The target is an ArsR family transcriptional regulator from Gluconacetobacter.

Target sequence: MARVECGYAHPDEETVSLEAIFHALSDPYRLRIVRALAASAVPMNCGDLSFGRPKSSMSHHFRILRASGVLHTASQGVEHMNSLRREMLDRRFPGLMAAVLGEIGHSATTEASARPLTPA

Starting binder: PTLEERFFNLLLKYFEEAKAAGVLGEWDVFEEIYDALEAEFGDDFEELMRIMVKVNEYAHDQGMSLKEAYALYKQ

Folding the sequences together gives this model.
């Protein structure tokens, strides 16, 4: 069965649901993928995200993450480059990704010490 | 054969066909296979695929074939 090769299908922002996101993130490997992508300044190919899993299984996990709205995949020839739809997710579900990634409890102390802001 | 066995046999058939064609391991080929399985098994696809991914990861970790791993899983 031939697939359309215009790129991968990704859900429109307004159709992304919290339930689908929680389902996608309930697997330890998929959560590890999300964490790695969040820590990366650039998109990552599938090899960068294998963590010892077979490619056939990785394909399934990526399908779930894309369908949920968490993951964006762009084809560049035979390469498949992955990134988080972070801006959209932060807009639709404020605070969600920060909580998932453990970012909430650390930023206030570090930023306060690194930035001598007013009103003081 | 059970629904699960039908799923496994069709998955294995598709993997063998892709291997014979020299394209097993290409990302788009896995996507095509999974699209075909989803079309055939409908609402049952997600649970059946979840099982097969676990079996396949076990096979990979143990250095055995998917067929061998599934035989062990059934016991």
């Amino acid at each position: 069965m031939a697939r359309v090769e215009c790129g991968y299908a990704h859900p429109d922002e307004e159709t992304v649901s919290l339930e689908a996101i929680f389902h996608a993130l309930s697997d330890p490997y998929r959560l590890r993928i999300v964490r790695a992508l969040a820590a990366s300044a650039v998109p990552m190919n599938c090899g960068d995200l294998s963590f010892g899993r077979p490619k056939s299984s990785m394909s399934h996990h990526f399908r779930i993450l894309r369908a949920s709205g968490v993951l964006h995949t762009a084809s560049q020839g035979v390469e498949h480059m992955n990134s988080l739809r972070r801006e959209m997710l932060d807009r639709r579900f404020p605070g969600l990704m920060a909580a998932v990634l453990g970012e909430i409890g650390h930023s206030a102390t570090t930023e306060a010490s690194a930035r001598p802001l007013t009103p003081a | 054969p059970t629904l699960e066995e039908r799923f496994f046999n069709l998955l294995l058939k598709y993997f063998e066909e892709a291997k014979a064609a020299g394209v097993l391991g290409e990302w788009d080929v896995f996507e095509e296979i999974y699209d075909a399985l989803e079309a055939e098994f409908g609402d049952d696809f997600e649970e059946l695929m979840r099982i097969m991914v676990k079996v396949n990861e076990y096979a990979h970790d143990q250095g055995m074939s998917l067929k061998e791993a599934y035989a062990l899983y059934k016991q």

All structures and outcomes here are computed, with variants judged by predicted interface scores rather than measured affinities.

## Variant 1

E31A/H60F changes two binder helices. In helix 2, E31 forms salt bridges with target R63 and R66, hydrogen-bonds to target S59 and rests against target Y8. In helix 3, binder H60 lies against target P54.

The pair is predicted to be very harmful, so the starting design remains the current lead. No reliable binding arrangement emerges. Alanine cannot pair with arginine, which is a plausible cause, though the phenylalanine may contribute.

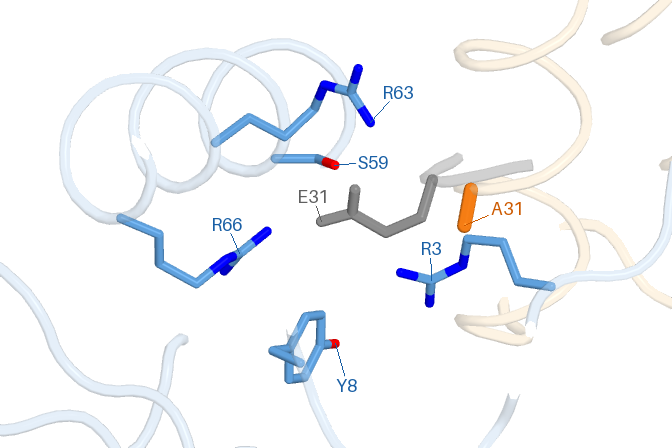
E31A laid onto the earlier pose near target S59, R63 and R66, with the old side chain gray, the new one orange and target residues blue. In every panel, a dashed line is a polar contact in that particular model; the text counts only contacts that most of the models share.

## Variant 2

W27L/D28Q/V53H/H60M includes W27 in helix 2, which nestles among target C46, K55, M58, S59, F62 and H80. Binder D28 only grazes the target, V53 in helix 3 meets target S57 and H60, and binder H60 touches target P54.

By the score, this variant is far inferior, and its placement is uncertain. Leucine probably covers too little of the tryptophan's broad patch, but any of the mutations could share the blame.

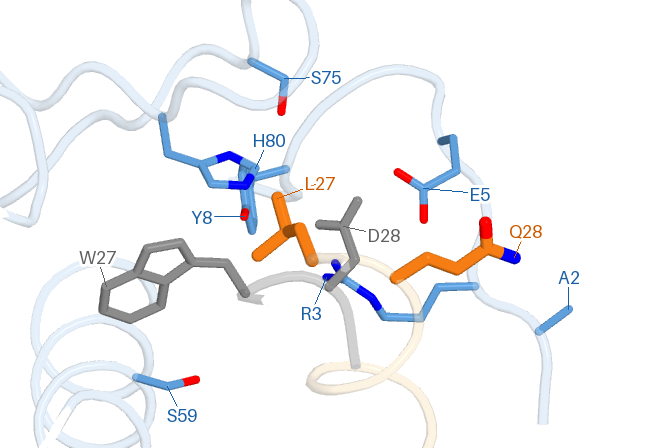
W27L/D28Q laid onto the earlier pose near target Y8, S59 and H80.

## Variant 3

D28N/M49Q/E57T/H60Y falls mostly in helix 3. Binder M49 contacts target H60, while E57 forms a salt bridge with target R53 and a hydrogen bond with target H61. Binder H60 sits on target P54, and D28 is peripheral.

These mutations are expected to hurt badly. The model cannot settle on a complex, perhaps partly because threonine has neither the charge nor the reach to engage target R53.

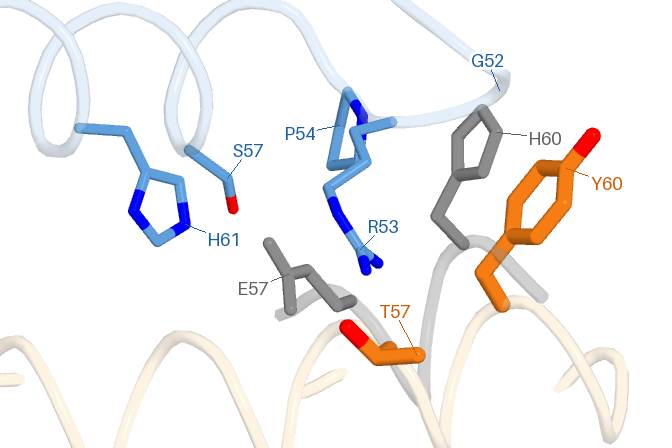
E57T/H60Y laid onto the earlier pose near target R53, P54, S57 and H61.

## Variant 4

In F30H/E31D/E32R/H60K, binder F30 lies against target K55 and S56, and E31 pairs with target R63 and R66. Binder E32 brushes the target's N-terminus, and binder H60 touches target P54.

The combination is predicted to be highly advantageous and becomes the current lead. D31 keeps both salt bridges and the hydrogen bond to target S59, adding a backbone hydrogen bond with target R63. Binder H30 now also touches target S59, K60 stays on target P54, and binder R32 makes no lasting contact. Elsewhere, D28 gains a hydrogen bond to target H80, and E57 one to target S57. The shorter aspartate may let helix 2 seat better while keeping its charge, although this variant cannot separate the four mutations.

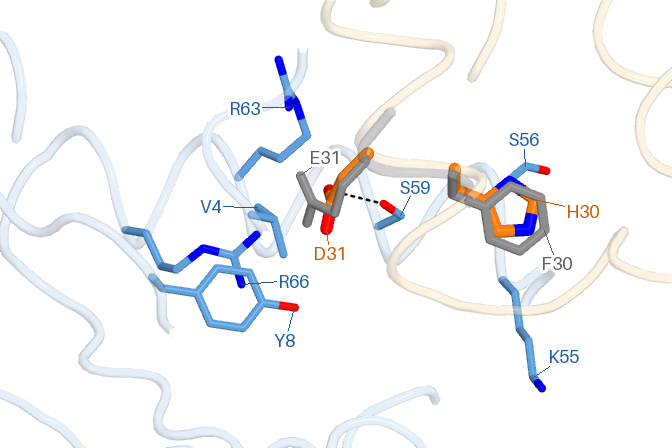
E31D/F30H with target K55, S56, S59, R63 and R66.

## Variant 5

H30Y/R32D/M52N/D61V alters binder H30, which touches target K55, S56 and S59, and D61 in helix 3, which forms a salt bridge with target R53. Binder R32 has no steady partner, and M52 just brushes target S56.

The result is far inferior by the score. Y30 keeps the same neighbors, but V61 loses the salt bridge, and binder N56 and E57 lose their hydrogen bonds to target S57. A new hydrogen bond from K60 to the backbone of target G52 evidently does not compensate for what looks like a loosening of helix 3.

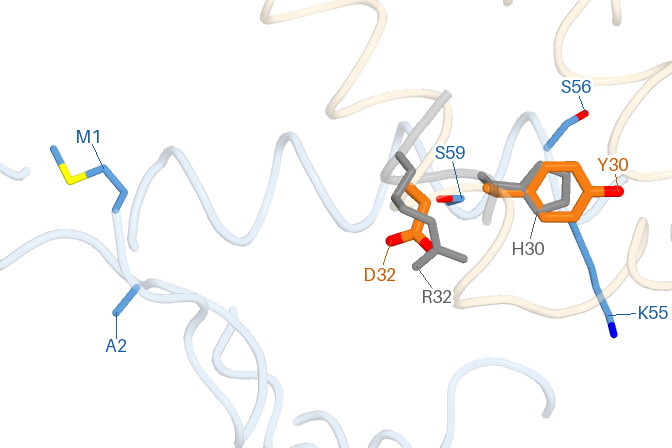
H30Y/R32D with target M1, A2, K55, S56 and S59.

## Variant 6

W27Y/D28T/V53T/E57P replaces the tryptophan beside target M58 and F62, along with D28, which hydrogen-bonds to target H80. Binder V53 contacts target S57 and H60, and E57 engages target R53 and S57.

Severe damage is predicted. The binder adopts a different pose, with Y27 against target R32, T53 against target E103 and P57 against target R86. Proline tends to disrupt helices, and with both contacting helices altered, the original site may no longer fit.

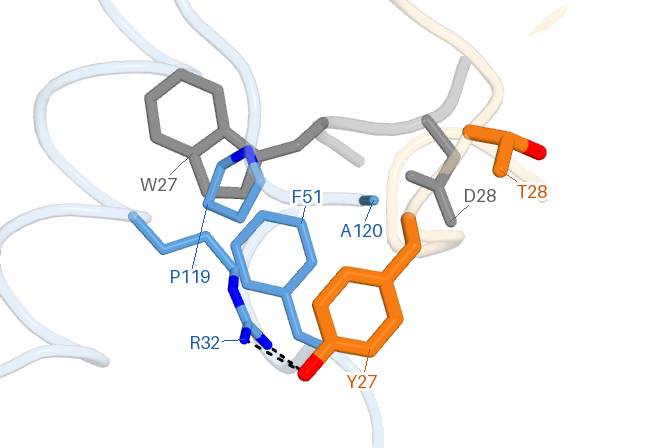
W27Y/D28T with the old binder laid onto the new pose, near target R32, F51, P119 and A120.

## Variant 7

E38Y/D61Q changes two binder acids. E38 in helix 2 forms a salt bridge with target R63, and D61 forms one with target R53.

This pair is expected to hurt greatly, and it yields no dependable pose. Both replacements are neutral, so the simplest inference is that charge pairing matters at one or both arginines.

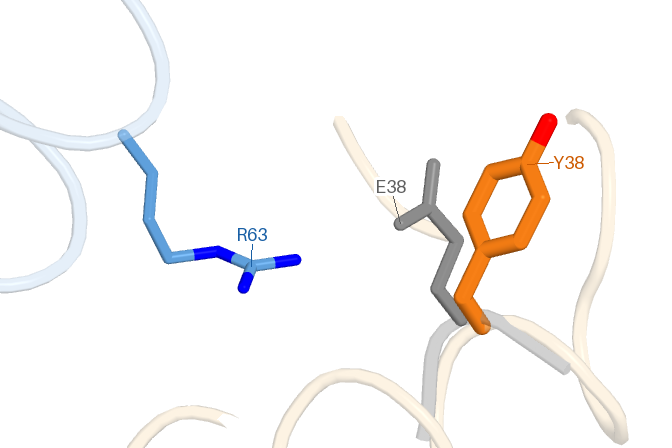
E38Y laid onto the earlier pose beside target R63.

## Variant 8

W27Y/Y34N changes two aromatics in helix 2. W27 fills the patch around target M58 and F62. Y34 hydrogen-bonds to the backbone of target S56 and lies along target S59, H60 and R63.

The prediction is strongly harmful, with the binder's position left unresolved. Both side chains shrink, likely reducing buried surface, and asparagine is probably too short to reach the backbone as tyrosine does.

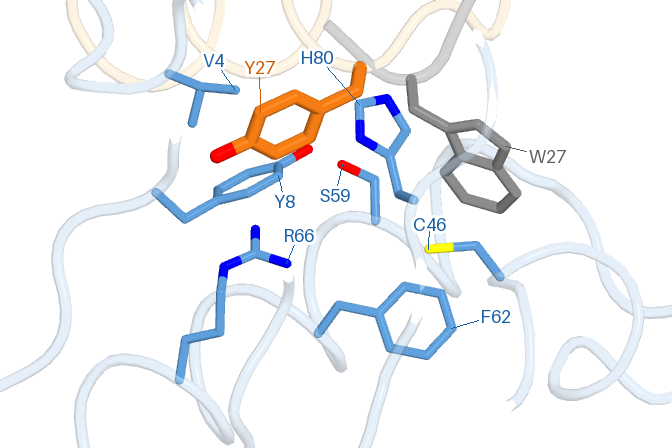
W27Y laid onto the earlier pose near target C46, S59, F62 and H80.

## Variant 9

D35L/K60Y acts on D35 in helix 2, another salt-bridge partner of target R63, and on K60, which rests against target P54.

The score rates this variant far inferior, and no trustworthy complex forms. Leucine removes a negative charge beside an arginine, a reasonable explanation, though the bulky tyrosine could also be responsible.

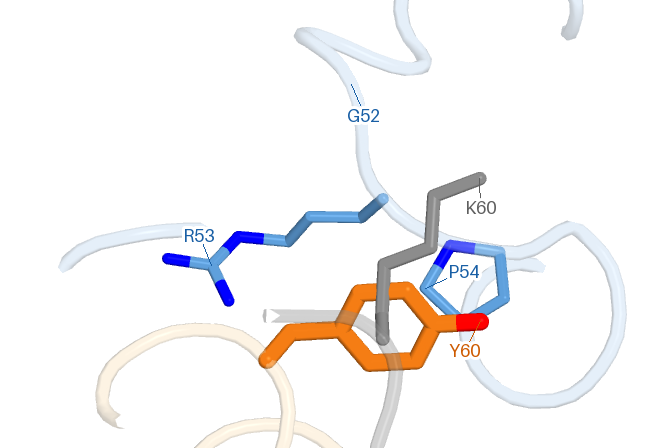
K60Y with target G52, R53 and P54.

## Variant 10

F15W/N56Y/E57W/K60H involves F15 in helix 1, which touches target S56, and N56 in helix 3, which hydrogen-bonds to target S56 and S57. Binder E57 engages target R53 and S57, and K60 meets target P54.

Together they are predicted to be very damaging. There is no credible pose to inspect, but three enlarged side chains may crowd the two small serines while displacing their polar partners.

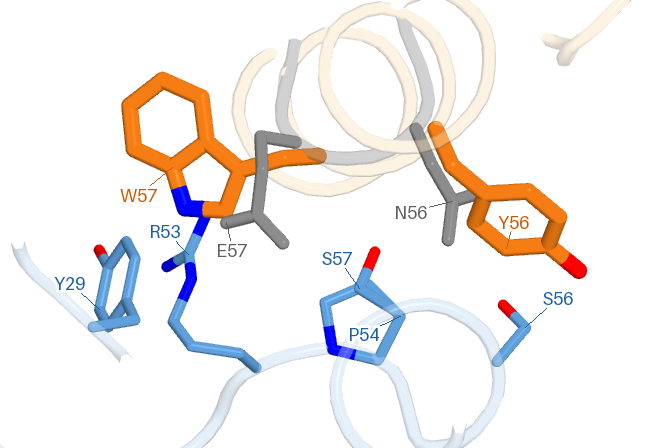
E57W/N56Y laid onto the earlier pose near target R53, P54, S56 and S57.

## Variant 11

H30S/Y34F/D35I/E57Y changes binder H30, beside target K55, S56 and S59, and Y34, which hydrogen-bonds to the backbone of target S56. Binder D35 and E57 pair with target R63 and R53, respectively.

A large loss is expected, and the docking is indeterminate. Removing the tyrosine hydroxyl and two carboxylates probably strips away too much polar complementarity.

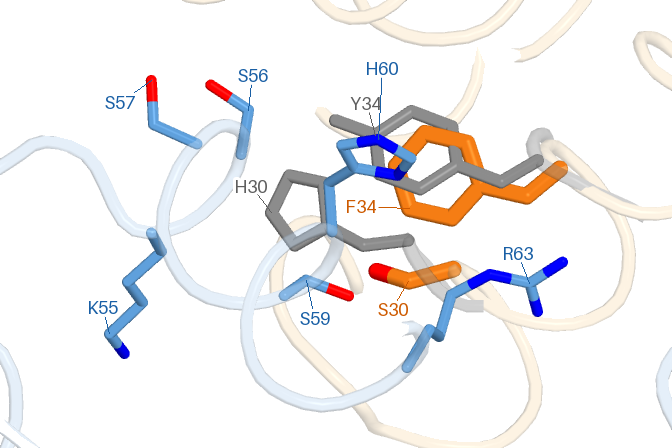
Y34F/H30S laid onto the earlier pose near target K55, S56, S59, H60 and R63.

## Variant 12

H30F/K60H restores two starting residues. Binder H30 currently touches target K55, S56 and S59, and K60 touches target P54.

This variant is superior by the score and becomes the current lead. F30 and binder H60 keep those same partners, while Y34 eases away from target S56 and binder N56 from target P54, so the contacts do not explain the gain.

The comparison with the start is more informative. Only E31D/E32R now differs, so that pair suffices for the large predicted improvement. D31 is the likelier contributor because it sits in the interface, but the two are not tested apart.

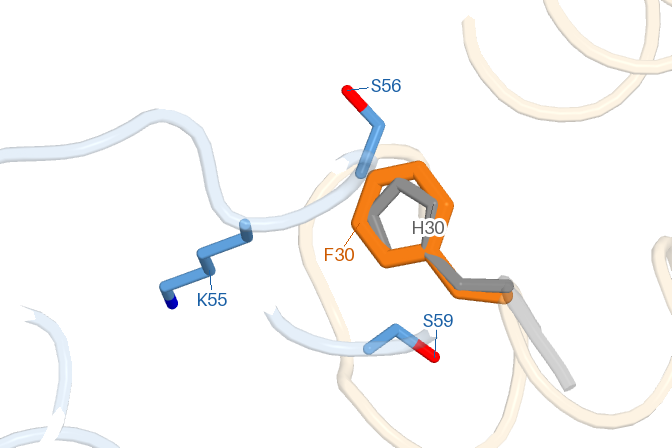
H30F with target K55, S56 and S59.

## Variant 13

W27A/E38D/M52L/E57N changes the tryptophan against target M58 and F62, plus E38 and E57, the partners of target R63 and R53. Binder M52 makes only glancing contact with target S56.

The set is predicted to be very harmful, and no convincing pose results. Alanine would leave the tryptophan's patch largely uncovered, and both salt bridges are put at risk.

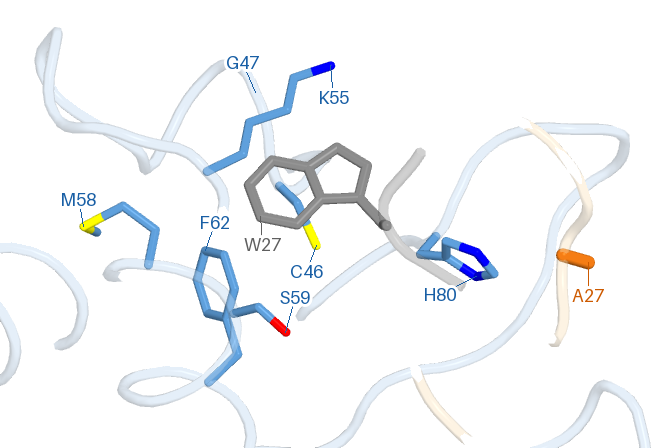
W27A laid onto the earlier pose near target C46, K55, M58, F62 and H80.

## Variant 14

E46L/D61E modifies opposite ends of helix 3. Binder E46 skims target H60 and I64, while D61 pairs with target R53.

The variant is expected to hurt considerably, and its placement is unreliable. The contacts offer little explanation, since E46 is marginal and glutamate preserves the charge at 61. A conservative-looking mutation cannot be assumed harmless.

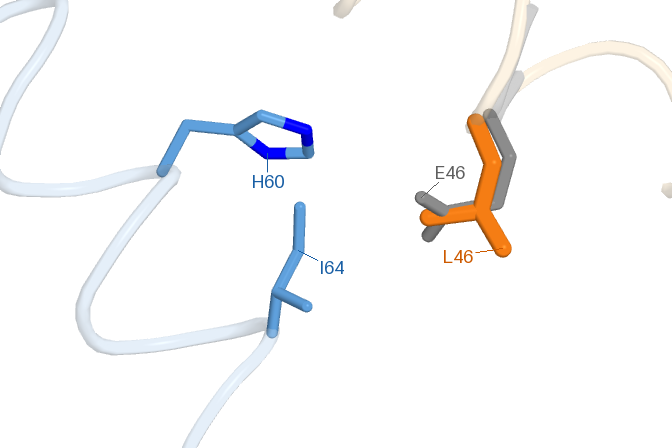
E46L laid onto the earlier pose near target H60 and I64.

## Variant 15

In Y34V/E57Q, Y34 lies against target H60 and R63 and hydrogen-bonds to the backbone of target S56. Binder E57 engages target R53 and S57.

By the score it falls far below the current lead, without a well-defined complex. Valine lacks the ring and hydroxyl, while glutamine keeps glutamate's shape but loses its charge. Either loss could matter.

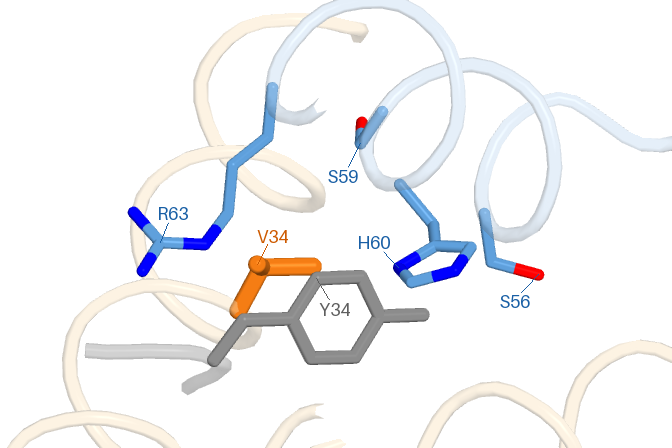
Y34V with target S56, S59, H60 and R63.

## Variant 16

E38D/E57R shortens the acid that pairs with target R63 and reverses the charge of the one that pairs with target R53.

The predicted effect is severely damaging, and the model finds no clear docking. Repulsion between R57 and target R53 is plausible, and D38 may fall short of its partner.

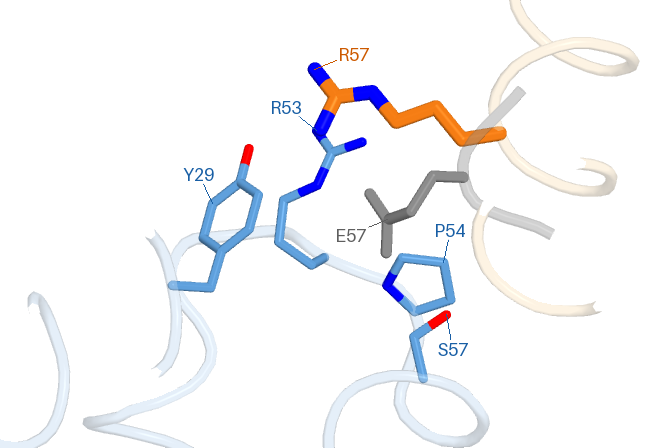
E57R laid onto the earlier pose near target Y29, R53, P54 and S57.

## Variant 17

W27Y/D28W changes neighbors at the start of helix 2. W27 contacts target C46, K55, M58, S59, F62 and H80, while D28 hydrogen-bonds to target Y8 and H80.

This variant is far inferior by the score. Y27 retains the tryptophan's partners except target H80, and W28 finds no steady contact. Binder D31 also loses its salt bridge to target R63, and E57 its hydrogen bond to target S57. Releasing target Y8 and H80 may shift the binder enough to disturb these more distant interactions.

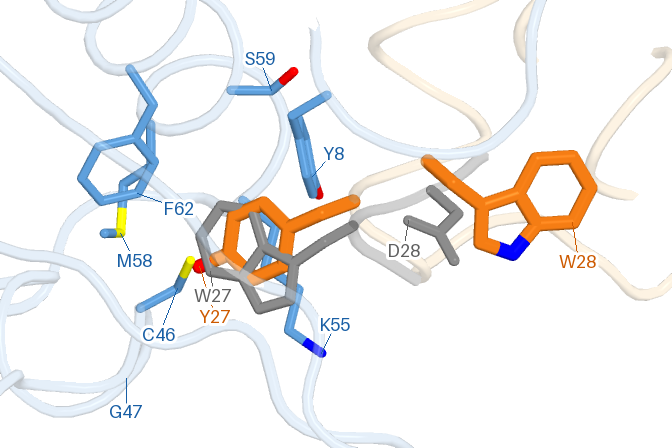
W27Y/D28W with target Y8, C46, K55, M58 and F62.

## Variant 18

K19E/Y34F/V53I/E57M includes K19 in helix 1, which has no stable target partner. Binder Y34 hydrogen-bonds to the backbone of target S56, V53 touches target S57 and H60, and E57 engages target R53 and S57.

The mutations are expected to hurt substantially. F34 still lies against the target but lacks the hydrogen bond, I53 keeps valine's neighbors, and M57 touches target R53 and P54 without a salt bridge. Binder D31 and D61 also lose their bridges to target R63 and R53, respectively. Nonpolar contact here seems a poor substitute for the polar network.

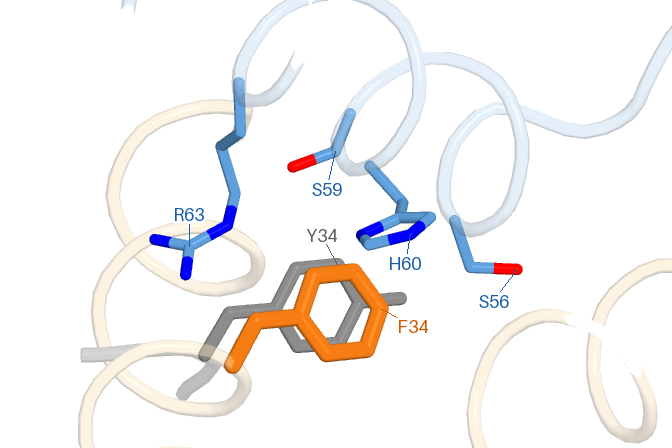
Y34F with target S56, S59, H60 and R63.

## Variant 19

E46M/E57K replaces binder E46, at the fringe of target H60 and I64, and E57, the partner of target R53 and S57.

The pair is predicted to be highly harmful and gives no reliable pose. Lysine would bring a positive charge toward target R53, consistent with the poor showing of arginine at this position, though the effect of E46M remains unresolved.

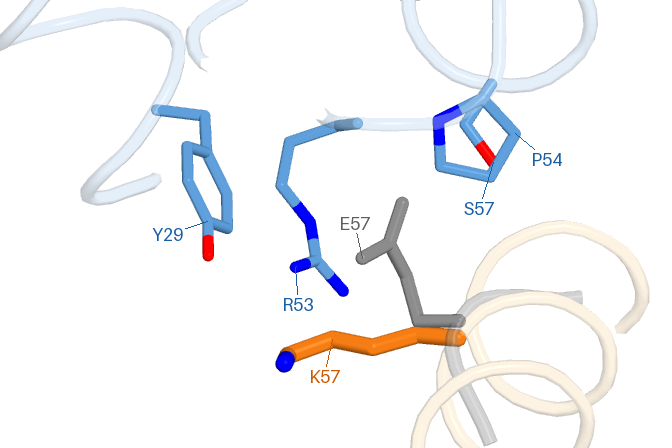
E57K laid onto the earlier pose near target Y29, R53, P54 and S57.

## What the target favors

The best design is variant 12, which carries E31D/E32R relative to the start. It is far superior to the start by the score, with a confidently predicted interface.

Final binder: PTLEERFFNLLLKYFEEAKAAGVLGEWDVFDRIYDALEAEFGDDFEELMRIMVKVNEYAHDQGMSLKEAYALYKQ

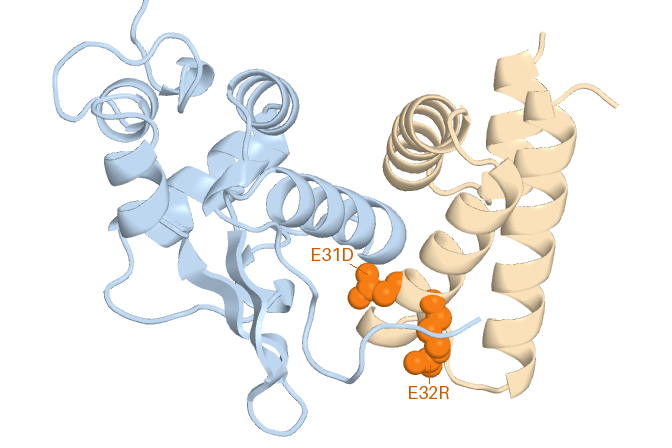
The whole final complex, with the target pale blue, the binder pale orange and side chains that differ from the start as orange spheres.

The predictions favor a binder that lays two helices against the target's K55–R66 helix and the loop before it. Because every variant combines mutations, preferences at single positions are inferences.

Acids should face the target's arginines. Binder D31, D35 and E38 surround target R63, with D31 also reaching target R66, while binder E57 and D61 pair with target R53. Aspartate at 31, together with arginine at 32, is favored over the original glutamates.

Aromatic side chains supply much of the packing. The favored choices are tryptophan at 27 for the patch around target M58 and F62, phenylalanine at 30 against target K55 and S56, and tyrosine at 34, whose hydroxyl can reach the backbone of target S56. Binder F15, M49, V53 and H60 add smaller contacts. Compact polar residues complete the fit, with D28 hydrogen-bonding to target Y8 and H80, and binder N56 to target S56 and S57.

The predictions argue against neutralizing or reversing the interface acids, shrinking W27, removing the hydroxyl of Y34, or crowding the target's serines with large rings.